# Editing a minibinder against a DUF2622 protein

The starting design is a 63-residue minibinder that lays its β-sheet against a DUF2622 domain-containing protein from Enterobacterales. All structures are computed, and every verdict on binding comes from a predicted interface rather than a measurement.

Target sequence: MNMPTYLARVELYNAEPEDYEGLHKYMLSLGFRRTIPHGDGSYNQLPDGTYVSEKGGDIYQIRSQISDYADRLSRYRASVFVCEFSQCAWYLYPAKTR

Starting design: MSEAIKKAIEILEEEVKEPFDLKIERTGNEYWLTATAKKDPKKVTAVVVDIPNDKIVEATEIN

The binder's Trp32, Ala46 and Glu58 surround target Leu28, while its Asp50 and Val57 meet target Tyr43. Binder Glu15, Glu25 and Glu30 form salt bridges with target Lys25, Lys55 and Arg33, respectively. Every edit changes a binder residue in the incumbent, the best design so far.

## Design 1

What do Trp32Thr, Val44Asn and Glu58Ser do? Trp32 rests against target Leu28, Gly31, Arg33 and Lys55, Val44 touches target Ser29, and Glu58 hydrogen-bonds to target Arg34 and Thr35.

Prediction: The modelled interface deteriorates, and the starting design stays. No reliable pose emerges; the edits probably give up both nonpolar packing and hydrogen bonds.

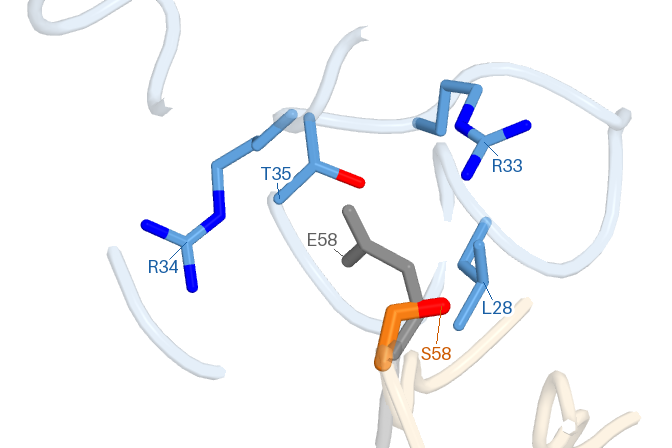
Glu58Ser beside target Leu28, Arg33, Arg34 and Thr35, with the old side chain gray, the new one orange and target residues blue. In every panel, a dashed line is a polar contact in that particular model; only those that persist from model to model count as bonds in the text.

## Design 2

How do Lys42Phe and Asn53Gln fare? Both lie in loops: Lys42 has no lasting partner, and Asn53 hydrogen-bonds to the backbone of target Gly41.

Prediction: The pair is predicted to strengthen binding, and this design becomes the incumbent. Phe42 settles against target Tyr26, Tyr69 and Arg72, while Gln53 keeps the backbone bond. A ring suits this tyrosine-rich patch and plausibly explains the gain, though neither edit is tested alone.

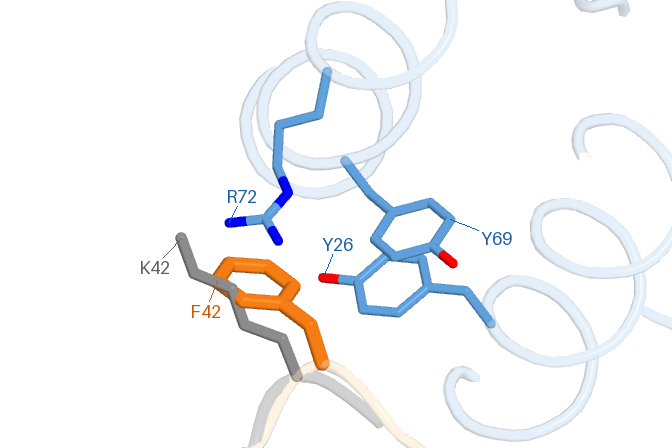
Lys42Phe with target Tyr26, Tyr69 and Arg72.

## Design 3

What follows from Asp50Trp, Ile56Gln and Val57Leu? Asp50 hydrogen-bonds to target Tyr43. On strand 4, Ile56 shares a backbone hydrogen bond with target Arg98, and Val57 touches target Tyr43 and Thr97.

Prediction: These edits are predicted to destabilize the complex greatly and are dropped. The binder's placement becomes uncertain, perhaps because larger side chains crowd target Tyr43 and remove its hydrogen-bond partner.

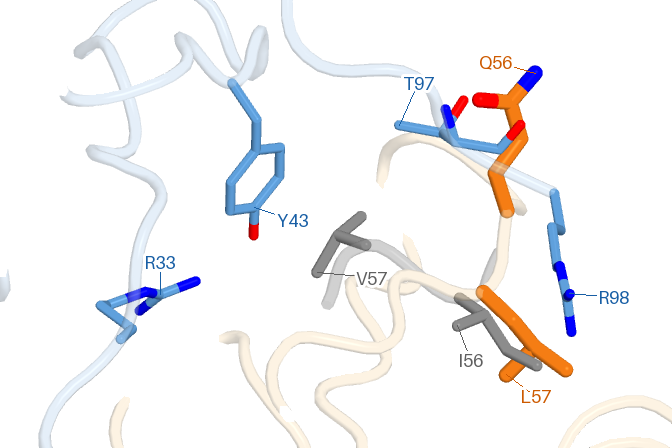
Val57Leu and Ile56Gln overlaid near target Arg33, Tyr43, Thr97 and Arg98.

## Design 4

What about Val48Ala and Asn63Phe? Val48, on strand 3, grazes target Leu28 and Arg33, and the terminal Asn63 just reaches target Arg98.

Prediction: The incumbent stays, as the pair is predicted to weaken binding. Without a dependable pose the cause is unclear, though alanine may leave a gap.

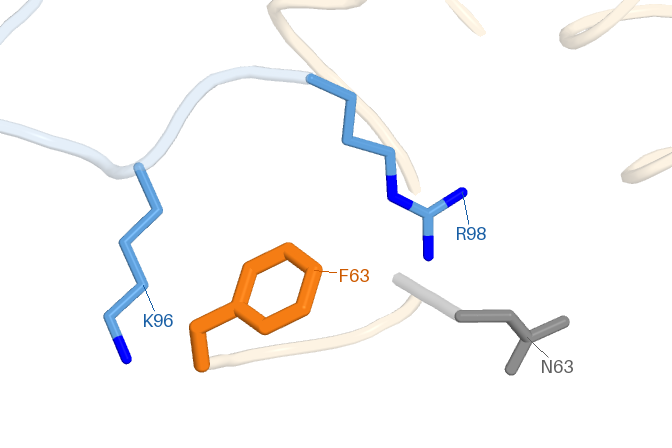
Asn63Phe overlaid near target Lys96 and Arg98.

## Design 5

How do Glu15Ser, Val57Leu and Glu58Val affect the complex? Glu15, in the helix, pairs with target Lys25, Val57 meets target Tyr43 and Thr97, and Glu58 bonds to target Arg34 and Thr35.

Prediction: The modelled interface deteriorates sharply, and the edits are discarded. No clear docking remains. Losing two carboxylates probably costs a salt bridge and several hydrogen bonds.

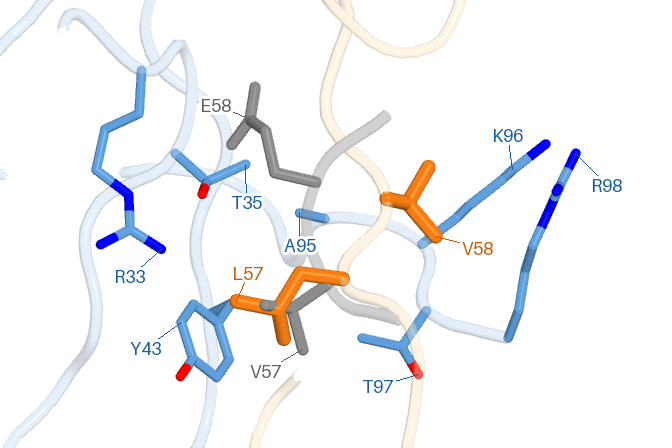
Glu58Val and Val57Leu overlaid near target Arg33, Thr35, Tyr43 and Thr97.

## Design 6

What happens with Glu30Asp, Val44Asn and Val47Glu? Glu30, on strand 2, engages target Arg33 and Tyr43. On strand 3, Val44 lies against target Tyr26 and Ser29, and Val47 brushes target Leu28.

Prediction: The set is predicted to be highly damaging and is not kept. Its contacts cannot be assigned, but aspartate may fall short of the arginine, and polar replacements for valine may unsettle the strand.

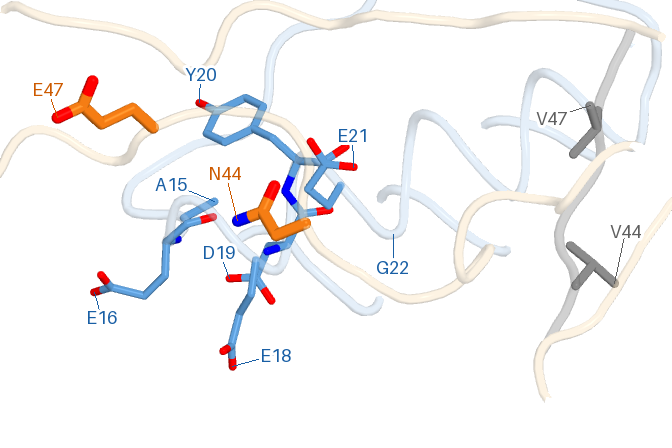
Val44Asn and Val47Glu overlaid with target residues including Asp19, Tyr20 and Glu21.

## Design 7

What comes of Glu15Gln, Ala46Ile and Glu58Asp? Glu15 pairs with target Lys25, Ala46 sits against target Leu28, and Glu58 reaches the target backbone at Arg34 and Thr35.

Prediction: They are predicted to weaken binding severely, so the incumbent stands. The pose is unreliable. A lost charge, crowding at target Leu28 and a shorter acid could each contribute.

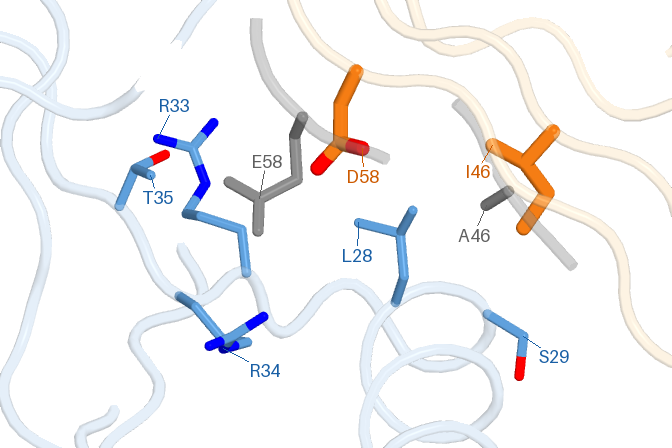
Glu58Asp and Ala46Ile with target Leu28, Ser29, Arg33, Arg34 and Thr35.

## Design 8

What do Gly28Arg and Val48Leu bring? Gly28, in a loop, has no regular partner, while Val48 lightly touches target Leu28 and Arg33.

Prediction: The pair is predicted to be tolerated, with no clear gain, and is not adopted. Binder Arg28 forms a salt bridge with target Glu54, and Leu48 grazes target Arg33. Packing lost elsewhere, at target Thr35 and Thr97, may offset the new bridge.

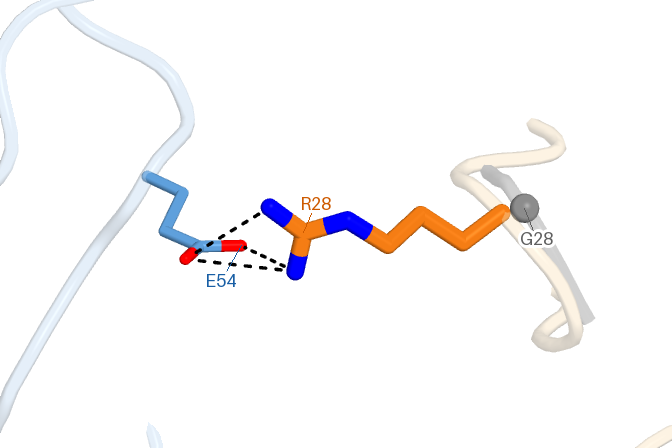
Gly28Arg with target Glu54.

## Design 9

How does the binder take Glu30Asn, Val44Tyr and Ala46Trp? Glu30 bonds to target Arg33 and Tyr43, while Val44 and Ala46 face the target helix at Tyr26, Leu28 and Ser29.

Prediction: The modelled interface deteriorates greatly, leaving the incumbent in place. No convincing pose is found. Two large rings may hold the sheet off the helix, and asparagine cannot keep the salt bridge.

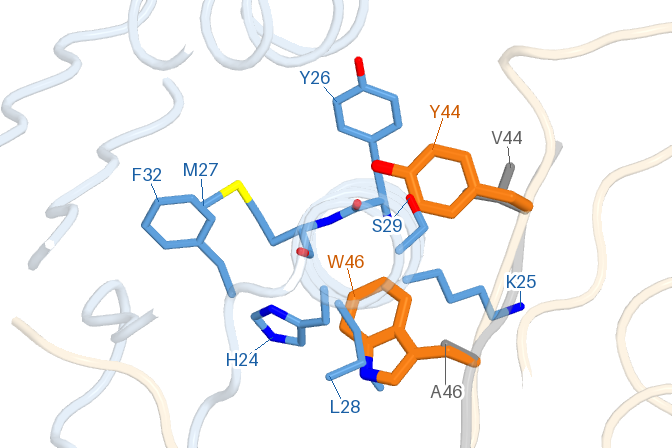
Val44Tyr and Ala46Trp overlaid near target Lys25, Tyr26, Leu28 and Ser29.

## Design 10

What results from Val49Ile and Thr60Ser? Val49, on strand 3, makes no persistent target contact; Thr60, in the tail, touches target His24 and Lys25.

Prediction: The modelled interface holds about level, and the incumbent remains. Ile49 also finds no partner, and Ser60 still meets target Lys25. Binder Glu61 gains contact with target Glu21 as binder Lys55 leaves target Arg98, possibly an even trade.

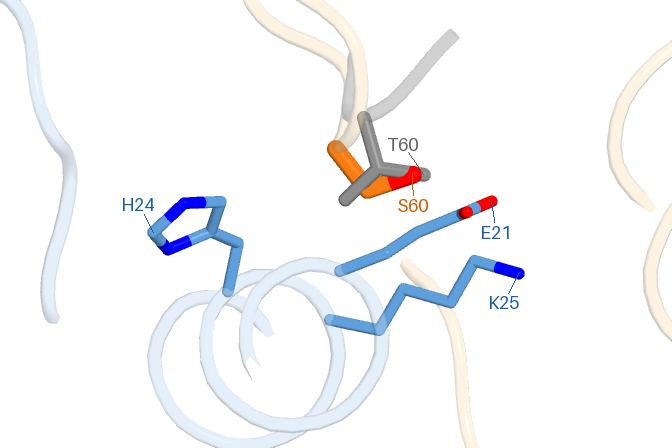
Thr60Ser with target Glu21, His24 and Lys25.

## Design 11

Where do Thr45Tyr and Asp54Glu lead? Thr45, on strand 3, skims target Lys25, and Asp54, on strand 4, has no consistent partner.

Prediction: The pair is predicted to destabilize the complex and is set aside. The docking is uncertain, but tyrosine may be too bulky beside target Lys25.

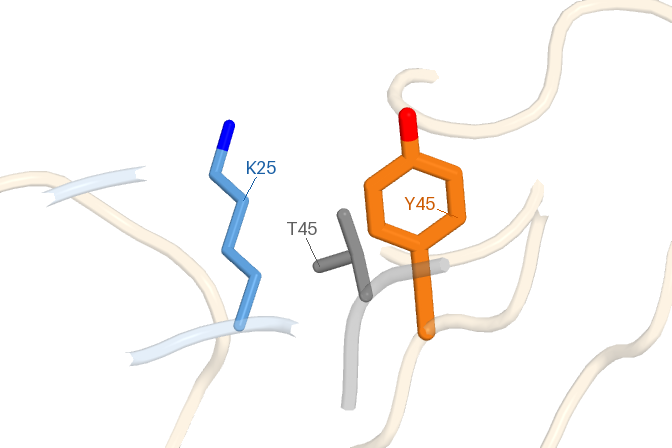
Thr45Tyr with target Lys25.

## Design 12

What if Val48Leu and Thr60Ser come together? Val48 only brushes target Leu28 and Arg33, and Thr60 rests on target His24 and Lys25.

Prediction: The combination is predicted to be advantageous and gives a new incumbent. Leu48 lightly touches target Arg33 and Thr35, Ser60 keeps both partners, and binder Glu61 gains a salt bridge with target Arg98. Neither edit brings a gain in its other pairing (designs 8 and 10), so together they may subtly reseat the binder.

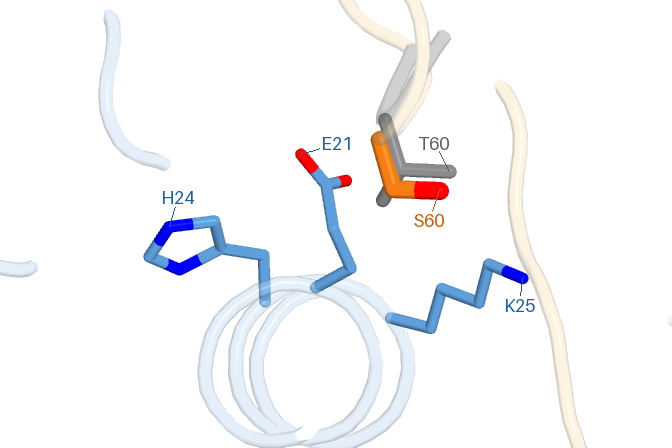
Thr60Ser beside target Glu21, His24 and Lys25.

## Design 13

What do Ile56Tyr and Glu58Ser do on strand 4? Ile56 lies along target Arg98, while Glu58 touches target Leu28 and Arg33 and hydrogen-bonds to target Arg34 and Thr35.

Prediction: They are predicted to be severely damaging and are rejected. The binder finds no trustworthy placement. Serine is probably too short to keep glutamate's bonds, though tyrosine may share the blame.

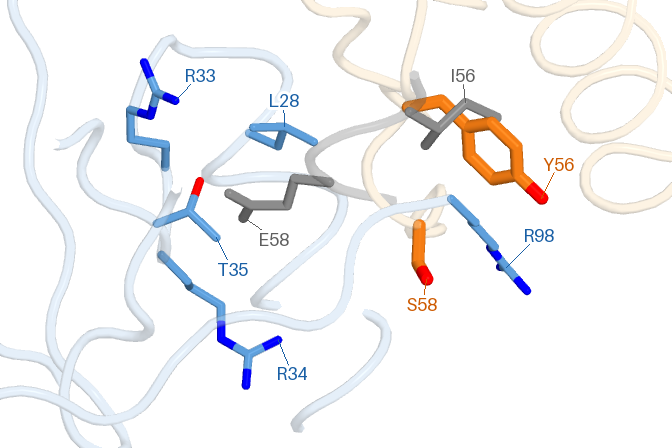
Glu58Ser and Ile56Tyr overlaid near target Leu28, Arg33, Arg34, Thr35 and Arg98.

## Design 14

How do Trp32Phe and Phe42Asn compare with the incumbent? Trp32 covers target Leu28, Gly31, Arg33 and Lys55, and Phe42 leans on target Tyr69 and Arg72.

Prediction: The modelled interface deteriorates, so neither edit stays. Binder Phe32 loses target Arg33 but keeps the other partners, and Asn42 scarcely reaches target Tyr69 and Arg72. Reduced aromatic surface at either site, or both, is the likely cause.

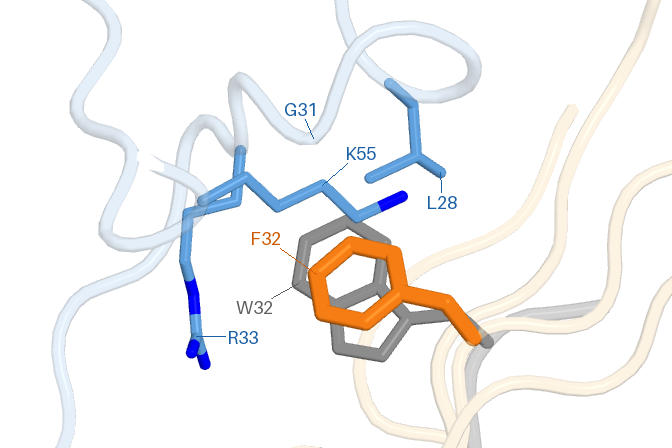
Trp32Phe with target Leu28, Gly31, Arg33 and Lys55.

## Design 15

What is the effect of Thr45Ala, Glu61Asp and Ile62Val? Thr45 touches target Lys25. In the tail, Glu61 pairs with target Arg98, and Ile62 has no stable partner.

Prediction: The modelled interface improves greatly, making this the incumbent. Ala45 has no regular target contact, Asp61 keeps the salt bridge, and Val62 grazes target Glu21. Elsewhere, Phe42 regains target Tyr26 and Leu48 closes against target Arg33. Smaller side chains may let the sheet settle more snugly, although no single edit can be credited.

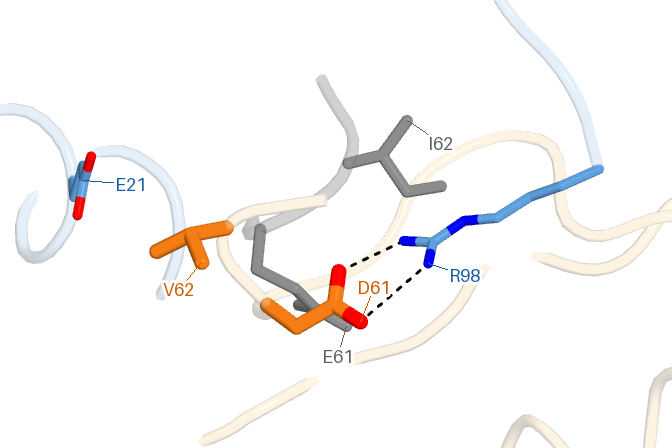
Ile62Val and Glu61Asp with target Glu21 and Arg98.

## Design 16

What happens with Ile11Glu, Thr34Tyr and Val57Met? Ile11, in the helix, just reaches target Arg98, Thr34 on strand 2 meets target Ser29, and Val57 contacts target Thr35 and Tyr43.

Prediction: The edits are predicted to weaken binding sharply and are dropped. With the pose unresolved, possible causes include crowding by the larger side chains and a new charge disturbing the binder's fold.

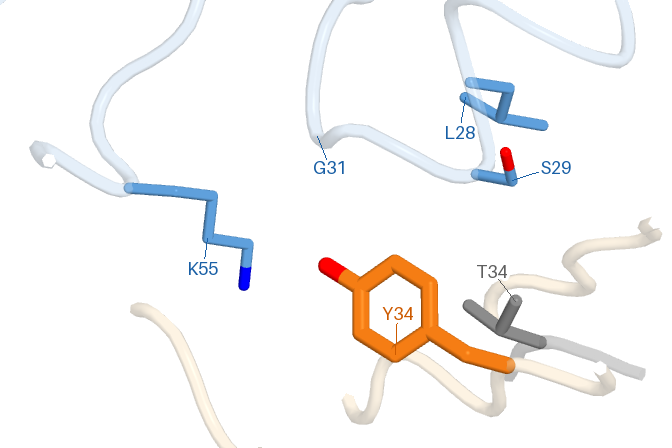
Thr34Tyr overlaid near target Leu28, Ser29, Gly31 and Lys55.

## What does this target want from a binder?

Design 15 is the best overall, with a confidently modelled interface that is far better than the starting one. It carries Lys42Phe, Thr45Ala, Val48Leu, Asn53Gln, Thr60Ser, Glu61Asp and Ile62Val.

Final sequence: MSEAIKKAIEILEEEVKEPFDLKIERTGNEYWLTATAKKDPFKVAAVLVDIPQDKIVEASDVN

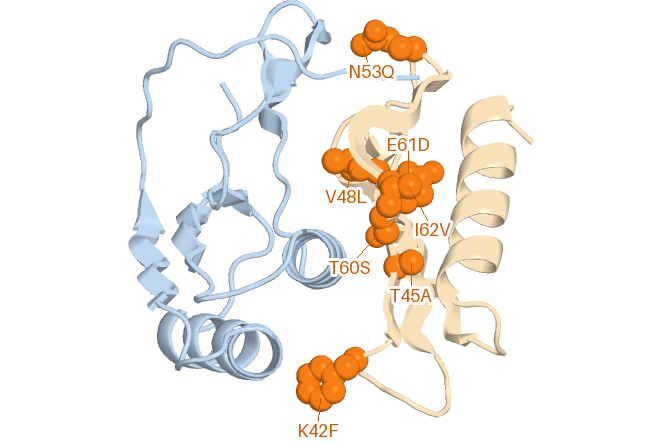
The whole final complex, with the target pale blue, the binder pale orange and side chains that differ from the start as orange spheres.

The predictions favor aromatic side chains at two binder sites: Trp32 over target Leu28, Gly31 and Arg33, and Phe42 against target Tyr26, Tyr69 and Arg72. Near the target helix, they favor the binder's compact Thr34, Val44, Ala45 and Ala46. Binder Leu48 and Val57 supply nonpolar packing around target Arg33, Thr35 and Tyr43, and the Ile56 backbone bonds to target Arg98.

This basic target surface also appears to suit acids. Binder Glu15, Glu25, Glu30 and Asp61 pair with target Lys25, Lys55, Arg33 and Arg98, respectively, and binder Asp50 bonds to target Tyr43. Binder Glu58 reaches the target backbone at Arg34 and Thr35, and every design replacing it fares worse, even with aspartate.

The predictions argue against shortening binder Glu30 or Glu58, shrinking the two aromatics, making position 44 polar, or adding bulk at 34, 44, 45, 46 and 57. Because the edits always come in groups, each of these preferences remains an inference.